The target, an SH3 domain-containing protein from Chloroflexota: MPQYSMTPISNGTRLRTDHNTFSSSITSYNRGQLIVGDEVWEAPADGPEVRRGDKWLHVTSVDGVNLVDRGWMAYIHKGVPICNNFQEIPDPDPDPTPMFPESFVLTDPSGTRAEYVFVRVIEE

The starting binder, an antibody Fv: VH: QVQLVQSGAEVKKPGASVKVSCKASGYNLTFDVIHWVRQAPGQGLEWMGRIIMITGNAKYAPRLQDRVTMTRDTSTSTVYMELSSLRSEDTAVYYCARGPVGSYYENWYFAYWGQGTTVTVSS VL: DVVMTQSPLSLPVTLGQPASISCKSSQSLLHSNGNNYLNWFQQRPGQSPRRLIYKVSNRDSGVPDRFSGSGSGTDFTLKISRVEAEDVGVYYCMQYLGELPTFGQGTRLEIK

Predicted complex (target, then binder):
């Protein structure tokens, strides 16, 4: 399951019970604190307390401390950044899933060998 | 492979400062938290503080907060711990240890330690 | 401050016999997500600490299965089913539920 990090731009950035501004404020965090979460929500349409394209993160830890009262923090609201440096956190340790090479060789029933490589489509 | 490599041993006089480095390799340090733990001769482990690599923000043990400073250099994947106004009781082995943030990565909390740096404070 | 108290502080053991180390915390280490935030470390003479067990009972890779951890809340135990000579060293528990991780005092395991 992916993890995401971001930092509030301003002091008093609210952690809320749901991904809208109508929901209760649990607490707030300040500029420069490290917000980590596990789920992104983007508003699909305008609503009374949310604009289409608003982006919220379900927060699970702040500054390395697991939260008891987890909630949601906006990072884009009405097109305005509320948090910056939003990014996915890569896995810090190797995945135990077997590693596959970037290329591999297939042998068909006739014994013909072919090396297959991943190819990225270059701009058309 | 994850590695934390610390700077070499130091001998200091009381009142001086020491700066110990901890260089990481084998993973993306950007999303990590580096903790510092020291151990006086024959004594247990004492947590000194930690620094969050993304933000550069540090938190220190209350007993040490007026004398310890932690900084990082993301371009060299290196963390520094500086202890000032040294006293004989600061003689210890100083370790860095890895404590990644986020609930998903907590299984690696203190899974990796540096080799230790001996700091001797003698008059 | 969460205080971690280990017993015994000194543990002389005969080779091949079991050993048991207790770790008690001044506050529950049980998070609302169901996990207890307690790790065990071994420090052999002259070496850095090595993590043996995370979240009470999960052995790290390469740790022999004679090591096992158990407990919940405030009471935790590390057991070695059959002590070997290489097990000599100091064992530490550590809590990491909040912002300030804290260690037990250590238990020195020695061969009689």
């Amino acid at each position: 399951m992916p993890q995401y990090s971001m930092t509030p731009i301003s002091n008093g950035t609210r952690l809320r019970t749901d991904h809208n501004t109508f929901s209760s404020s649990i607490t707030s965090y300040n500029r420069g604190q490290l917000i980590v979460g596990d789920e992104v929500w983007e508003a699909p349409a305008d609503g009374p307390e949310v604009r289409r394209g608003d982006k919220w993160l379900h927060v699970t830890s702040v500054d390395g401390v697991n939260l008891v009262d987890r909630g949601w923090m906006a990072y884009i609201h009405k097109g305005v950044p509320i948090c910056n440096n939003f990014q996915e956190i890569p896995d810090p340790d190797p995945d135990p899933t077997p590693m596959f090479p970037e290329s591999f060789v297939l042998t068909d029933p006739s014994g013909t060998r072919a090396e297959y490589v991943f190819v990225r489509v270059i701009e058309e | 492979q994850v590695q934390l490599v610390q700077s070499g041993a130091e001998v200091k006089k009381p009142g001086a400062s020491v700066k110990v480095s901890c260089k990481a390799s084998g993973y993306n340090l950007t999303f990590d938290v580096i903790h510092w733990v020291r151990q006086a001769p024959g004594q247990g482990l004492e947590w000194m503080g930690r620094i969050i690599m993304i933000t550069g923000n540090a938190k220190y043990a209350p007993r040490l907060q007026d004398r310890v400073t932690m900084t990082r250099d993301t371009s060299t994947s290196t963390v520094y711990m500086e202890l000032s106004s040294l006293r004989s009781e600061d003689t210890a082995v100083y370790y860095c240890a890895r404590g990644p943030v986020g609930s998903y990565y907590e299984n690696w909390y203190f899974a990796y330690w540096g080799q230790g740096t001996t700091v001797t404070v003698s008059s | 401050d969460v205080v971690m108290t280990q017993s015994p502080l000194s543990l002389p053991v005969t080779l091949g016999q079991p050993a048991s180390i207790s770790c008690k915390s001044s506050q529950s280490l049980l998070h609302s997500n169901g996990n207890n935030y307690l790790n065990w470390f071994q420090q052999r003479p002259g070496q850095s600490p090595r993590r043996l067990i995370y979240k009470v009972s999960n052995r790290d890779s390469g740790v022999p299965d004679r090591f096992s951890g158990s407990g919940s809340g405030t009471d935790f135990t590390l057991k070695i089913s059959r002590v070997e000579a290489e097990d000599v060293g100091v064992y530490y528990c550590m809590q990491y539920l909040g912002e300030l991780p804290t260690f037990g005092q250590g238990t020195r395991l020695e061969i009689k």

Binder residues are marked VH or VL and numbered sequentially along each chain, not by an antibody scheme. At the starting site, CDR-H2 meets target Gly32, Leu34 and Asp63, CDR-H1 and CDR-H3 lie along target Gln87 to Asp93, and VL touches the target loop from Val65 to Leu67. Structures and binding effects alike are a model's plausible guesses, not measurements. Each candidate is built on the best design so far, called the template.

What is the net effect on binding of VL His31→Asn + VL Gly98→Ile?

Prediction: A net loss. In the template, VL His31 rests against target Asn66 and hydrogen-bonds to the backbone of target Leu67, while VL Gly98 grazes target Val65. The candidate cannot be placed reliably, so its contacts offer no explanation.

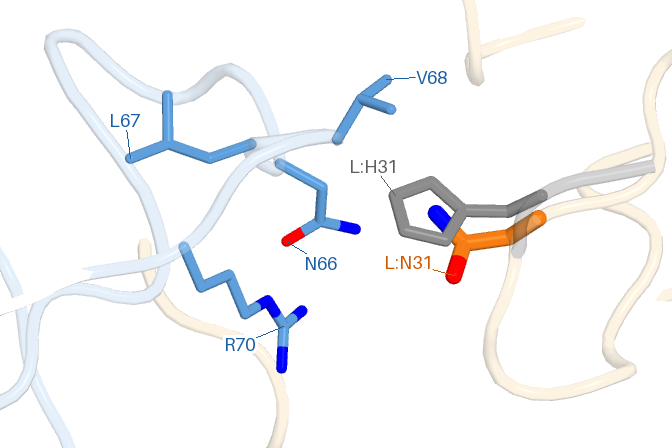
VL His31→Asn overlaid on the template's pose near target Asn66, Leu67, Val68 and Arg70, with the old side chain gray, the new one orange and target residues blue. These views use one predicted model apiece and draw its polar contacts as dashes; only those that persist from model to model count as bonds in the text.

If the binder carried VH Trp108→Arg + VL Gly98→Asn, would binding get stronger?

Prediction: Yes, and this becomes the template. VH Trp108 lies against target Pro92, whereas arginine forms salt bridges with target Asp91 and Asp93. VL position 98 still only grazes target Val65, so charge pairing with the acidic stretch is the likelier cause, though it is not isolated.

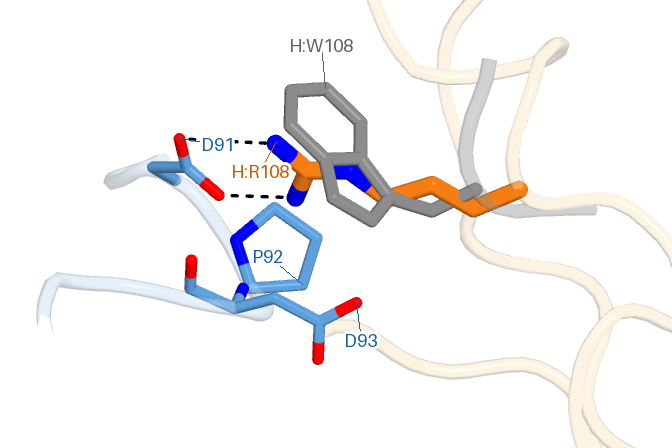
VH Trp108→Arg beside target Asp91, Pro92 and Asp93.

In what direction, if any, would VH Ile52→Thr + VL His31→Asn move binding?

Prediction: Sharply downward. Smaller side chains replace those resting on target Asp63 and Asn66, respectively. This may loosen two holds on one loop, but no dependable structure emerges to show it.

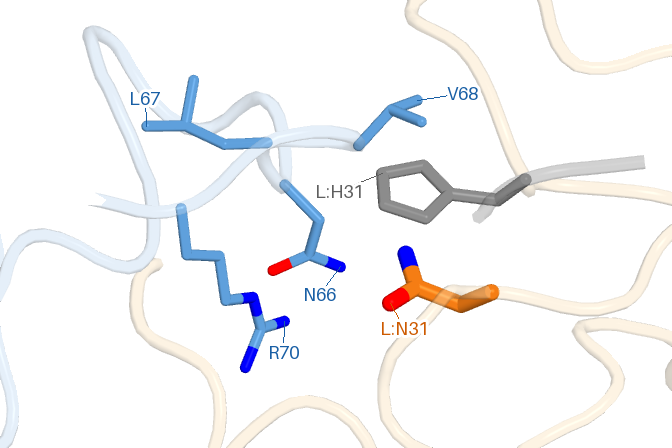
VL His31→Asn with target Asn66, Leu67, Val68 and Arg70.

What is the binding consequence of VH Trp108's return alongside a new acid, VH Arg108→Trp + VL His31→Asp?

Prediction: Essentially unaltered binding, so the template stays. Tryptophan trades the salt bridges for contact with target Pro92 and Pro96, and VL Asp31 only brushes target Val68. The binder shifts, and new hydrogen bonds from VH Ser103 to target Thr60 and VH Tyr104 to target Asp38 may compensate.

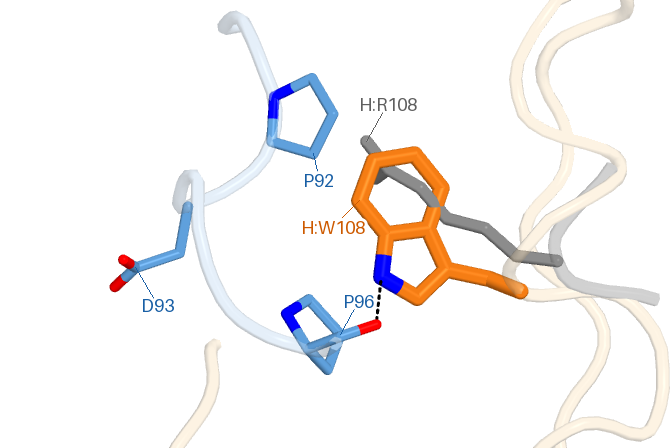
VH Arg108→Trp near target Pro92, Asp93 and Pro96, with the template overlaid on the new pose.

What net effect does VH Pro100→Asn + VL Tyr37→Trp have on binding?

Prediction: Little or none, and neither is kept. VH position 100 leaves target Pro92, and VL Trp37 leans on target Asn66 where tyrosine made a hydrogen bond. VH Arg108 loses its bridge to target Asp91, perhaps offset by new CDR-H3 hydrogen bonds to target Ser61 and Asp38.

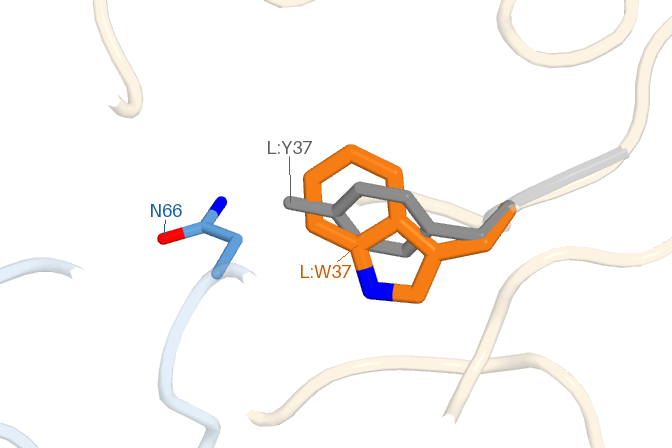
VL Tyr37→Trp beside target Asn66, with the template overlaid on the new pose.

Would VH Ile52→Val + VL Asn98→Gly strengthen binding?

Prediction: Yes, and both carry forward. The shorter valine keeps target Asp63 and adds target Leu34. Restored VL Gly98 makes a backbone-to-backbone hydrogen bond with target Asn66, plausibly because glycine allows a close approach. VH Glu106 and VL Tyr37 give up their hydrogen bonds to target Asn66, and the glutamate now pairs with target Arg70.

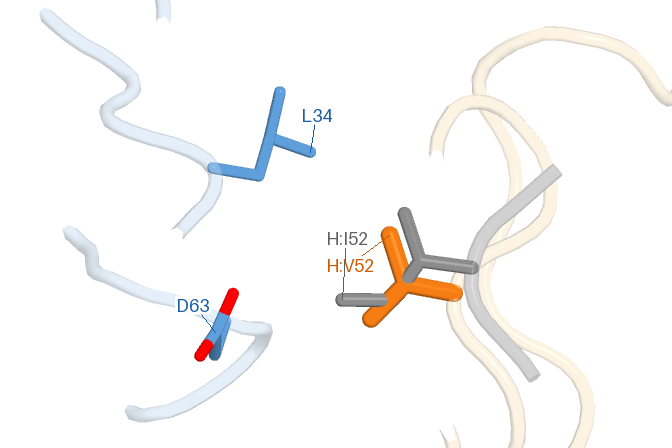
VH Ile52→Val with target Leu34 and Asp63.

Which way, if at all, would VL His31→Asn + VL Tyr37→Asn move binding?

Prediction: Steeply downward. In this template, VL His31 hydrogen-bonds to target Arg70 and the backbone of target Leu67 and Val68, while VL Tyr37 touches target Asn66 and also bonds to target Arg70. The asparagines seem too short to substitute: the first barely reaches the loop and the second has no lasting contact. The binder shifts, and VH Glu106 loses its salt bridge.

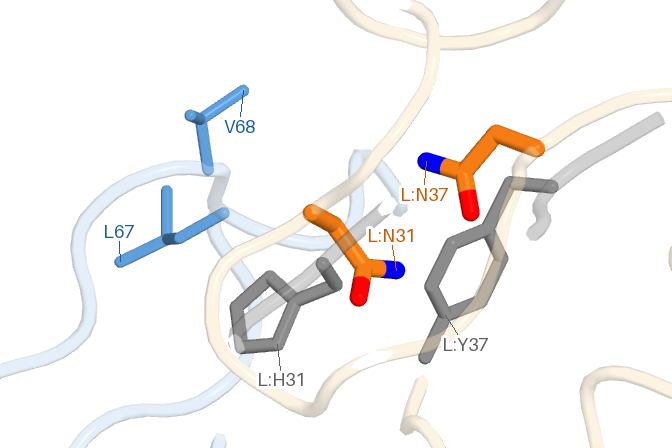
VL His31→Asn + VL Tyr37→Asn near target Leu67 and Val68, with the template overlaid on the new pose.

How does binding respond to VH Tyr104→Asn + VH Tyr105→Ser + VL Gly98→Ile?

Prediction: Greatly reduced binding. VH Asn104 still engages the target's N-terminus, but serine gives up the close fit of VH Tyr105 against target Gln3, Asp91 and Pro92. VL Ile98 loses the backbone bond to target Asn66, and the binder moves. Either loss could matter, but the replacements cannot be separated here.

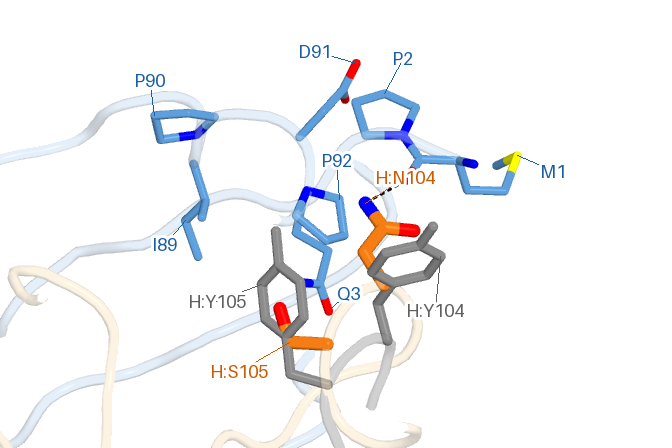
VH Tyr104→Asn + VH Tyr105→Ser with target Met1 to Gln3 and Ile89 to Pro92.

What is the net effect of altering the template with VH Asp32→Ser + VL Val56→Ala?

Prediction: A net gain in binding, giving a new template. Neither position holds the target before or after, so direct contacts do not explain it. Elsewhere, VH Arg50 gains a salt bridge with target Asp63, and VH Val101 and VH Ser103 hydrogen-bond to target Ser61 and Thr60. Removing a negative charge may help against this acidic target.

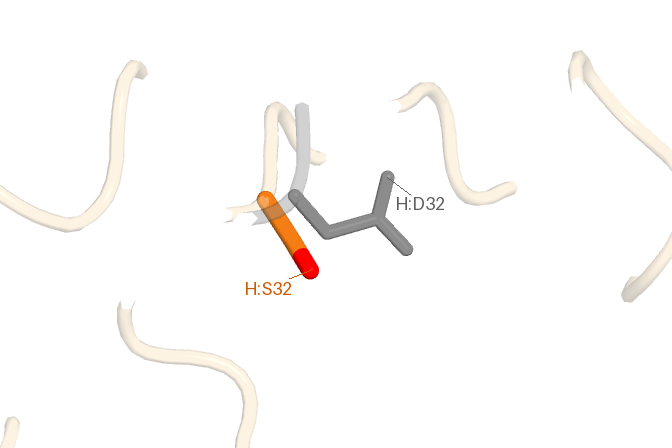
VH Asp32→Ser, with no target residue close enough to draw.

If the binder carried VH Arg108→Trp + VL His31→Asn, would it bind more strongly?

Prediction: No, binding would weaken. Tryptophan forfeits the salt bridges to target Asp91 and Asp93 and merely brushes target Asp95. VL Asn31 keeps the bond to the backbone of target Leu67 but lacks histidine's contacts with target Val68 and Arg70.

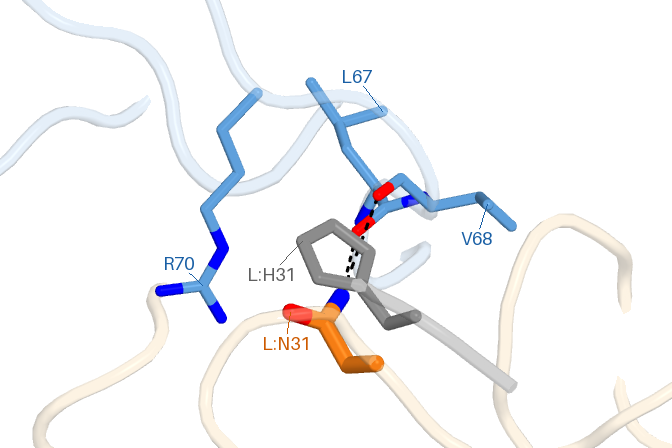
VL His31→Asn beside target Leu67, Val68 and Arg70.

In what direction, if any, does VH Val101→Met + VH Ser103→His take binding?

Prediction: Far downward. Methionine keeps target Leu34 but swaps target Val36 for Ile89. Histidine loses serine's hydrogen bond to target Thr60 and makes one to target Arg70, while VH Arg50 loses its salt bridge. These exchanges hardly explain so large a drop, though the loop may tolerate bulk poorly.

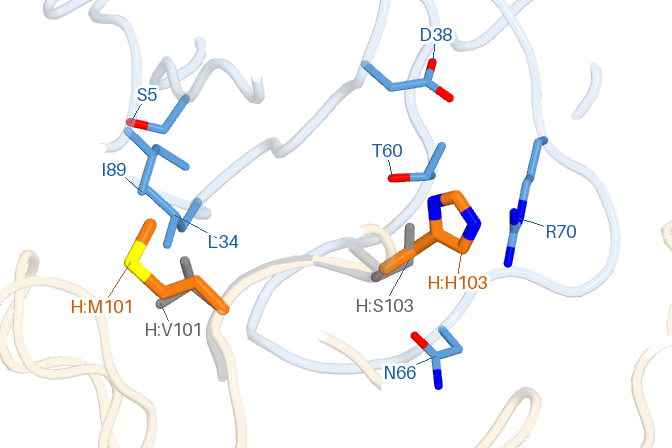
VH Val101→Met + VH Ser103→His among target residues including Leu34, Thr60, Arg70 and Ile89.

What is the binding consequence of VH Leu29→Phe + VH Tyr104→Asn + VH Asn107→His?

Prediction: Enhanced binding, and all three enter the template. VH Asn104 no longer lies against target Met1 as tyrosine does, but hydrogen-bonds to the backbone of both target Met1 and Pro2. The other two positions make no lasting contact, although VH Phe29 might help its neighbour VH Asn28 form a new backbone bond with target Pro92. No one replacement can take the credit.

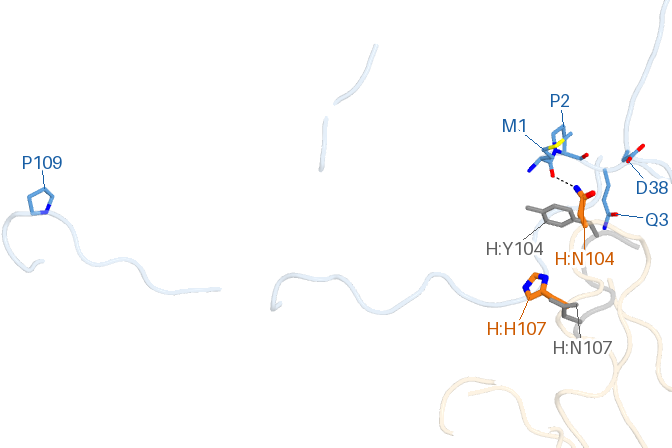
VH Tyr104→Asn + VH Asn107→His with target Met1, Pro2, Gln3, Asp38 and Pro109.

What net change in binding follows VH Gly26→Ile + VL Leu97→Val?

Prediction: A large net loss. VH position 26 loses its slight touch on target Pro94, and the shorter VL Val97 lets go of target Val68. The binder shifts, taking VH Tyr27 and VH Asn28 off target Pro92. Lost glycine flexibility or lost leucine reach could be responsible.

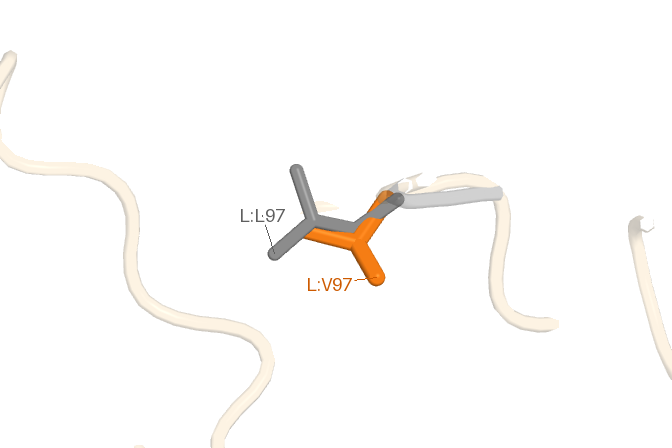
VL Leu97→Val, with the template overlaid on the new pose and no target residue close enough to draw.

Would binding get stronger with VH Gly102→Pro + VL Asn33→Phe + VL Tyr96→Asp?

Prediction: No, it would weaken greatly. In the template, VH Gly102 skims target Gln3, Val36 and Ser61, VL Asn33 grazes target Arg70, and the backbone of VL Tyr96 bonds to target Asn66. Proline could distort CDR-H3, but without a trustworthy placement the cause stays open.

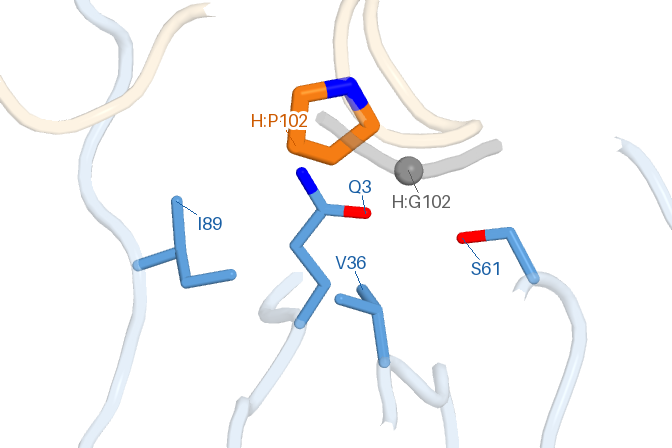
VH Gly102→Pro overlaid on the template's pose near target Gln3, Val36, Ser61 and Ile89.

Which way, if at all, would VH Lys59→Trp move binding?

Prediction: Upward, and it is kept. Lysine has no stable target contact, whereas tryptophan lies against target Asp63. This lone replacement earns the credit, probably because its broad ring adds enough contact to outweigh a lost hydrogen bond from VH Asn57 to target Gly32.

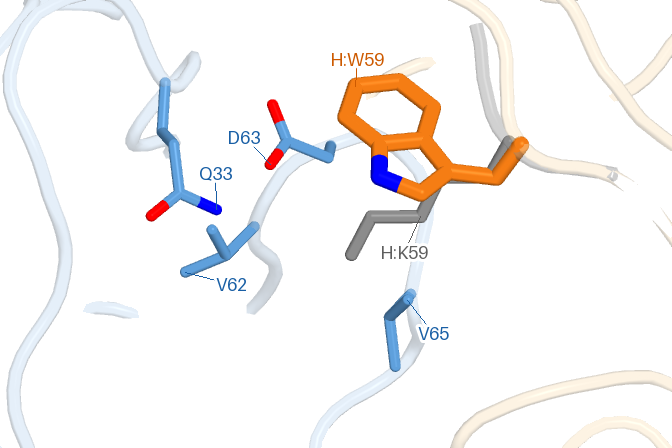
VH Lys59→Trp with target Gln33, Val62, Asp63 and Val65.

This candidate is the best overall and is predicted to bind far better than the start: VH: QVQLVQSGAEVKKPGASVKVSCKASGYNFTFSVIHWVRQAPGQGLEWMGRIVMITGNAWYAPRLQDRVTMTRDTSTSTVYMELSSLRSEDTAVYYCARGPVGSNYEHRYFAYWGQGTTVTVSS VL: DVVMTQSPLSLPVTLGQPASISCKSSQSLLHSNGNNYLNWFQQRPGQSPRRLIYKASNRDSGVPDRFSGSGSGTDFTLKISRVEAEDVGVYYCMQYLGELPTFGQGTRLEIK

It carries VH Leu29→Phe + VH Asp32→Ser + VH Ile52→Val + VH Lys59→Trp + VH Tyr104→Asn + VH Asn107→His + VH Trp108→Arg + VL Val56→Ala.

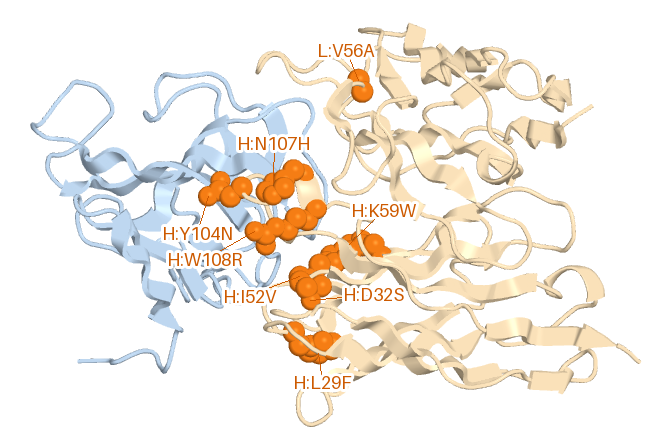
The final complex, with the target pale blue, the binder pale orange and side chains that differ from the start as orange spheres.

The predictions favor positive charge facing target Asp91 and Asp93, supplied by VH Arg98 and VH Arg108, with the aromatic VH Tyr27, VH Phe31 and VH Tyr105 against the nearby prolines. They favor nonpolar surface at VH Val52 and VH Trp59 beside target Asp63, and at VH Ile54 on target Leu34. Small polar side chains at VH Ser103 and VH Asn104 suit target Thr60 and the target's N-terminal backbone. The target loop from Asn66 to Arg70 is best served by the rings of VL His31 and VL Tyr37, the reach of VL Leu97, the bare backbone of VL Gly98 and the negative charge of VH Glu106.

The predictions disfavor asparagine at VL 31, isoleucine at VL 98, added bulk at VH 101 to 103, and smaller side chains at VH 105, VL 37 or VL 97. Each of these warnings comes from combined replacements, so none fixes the blame on a single position.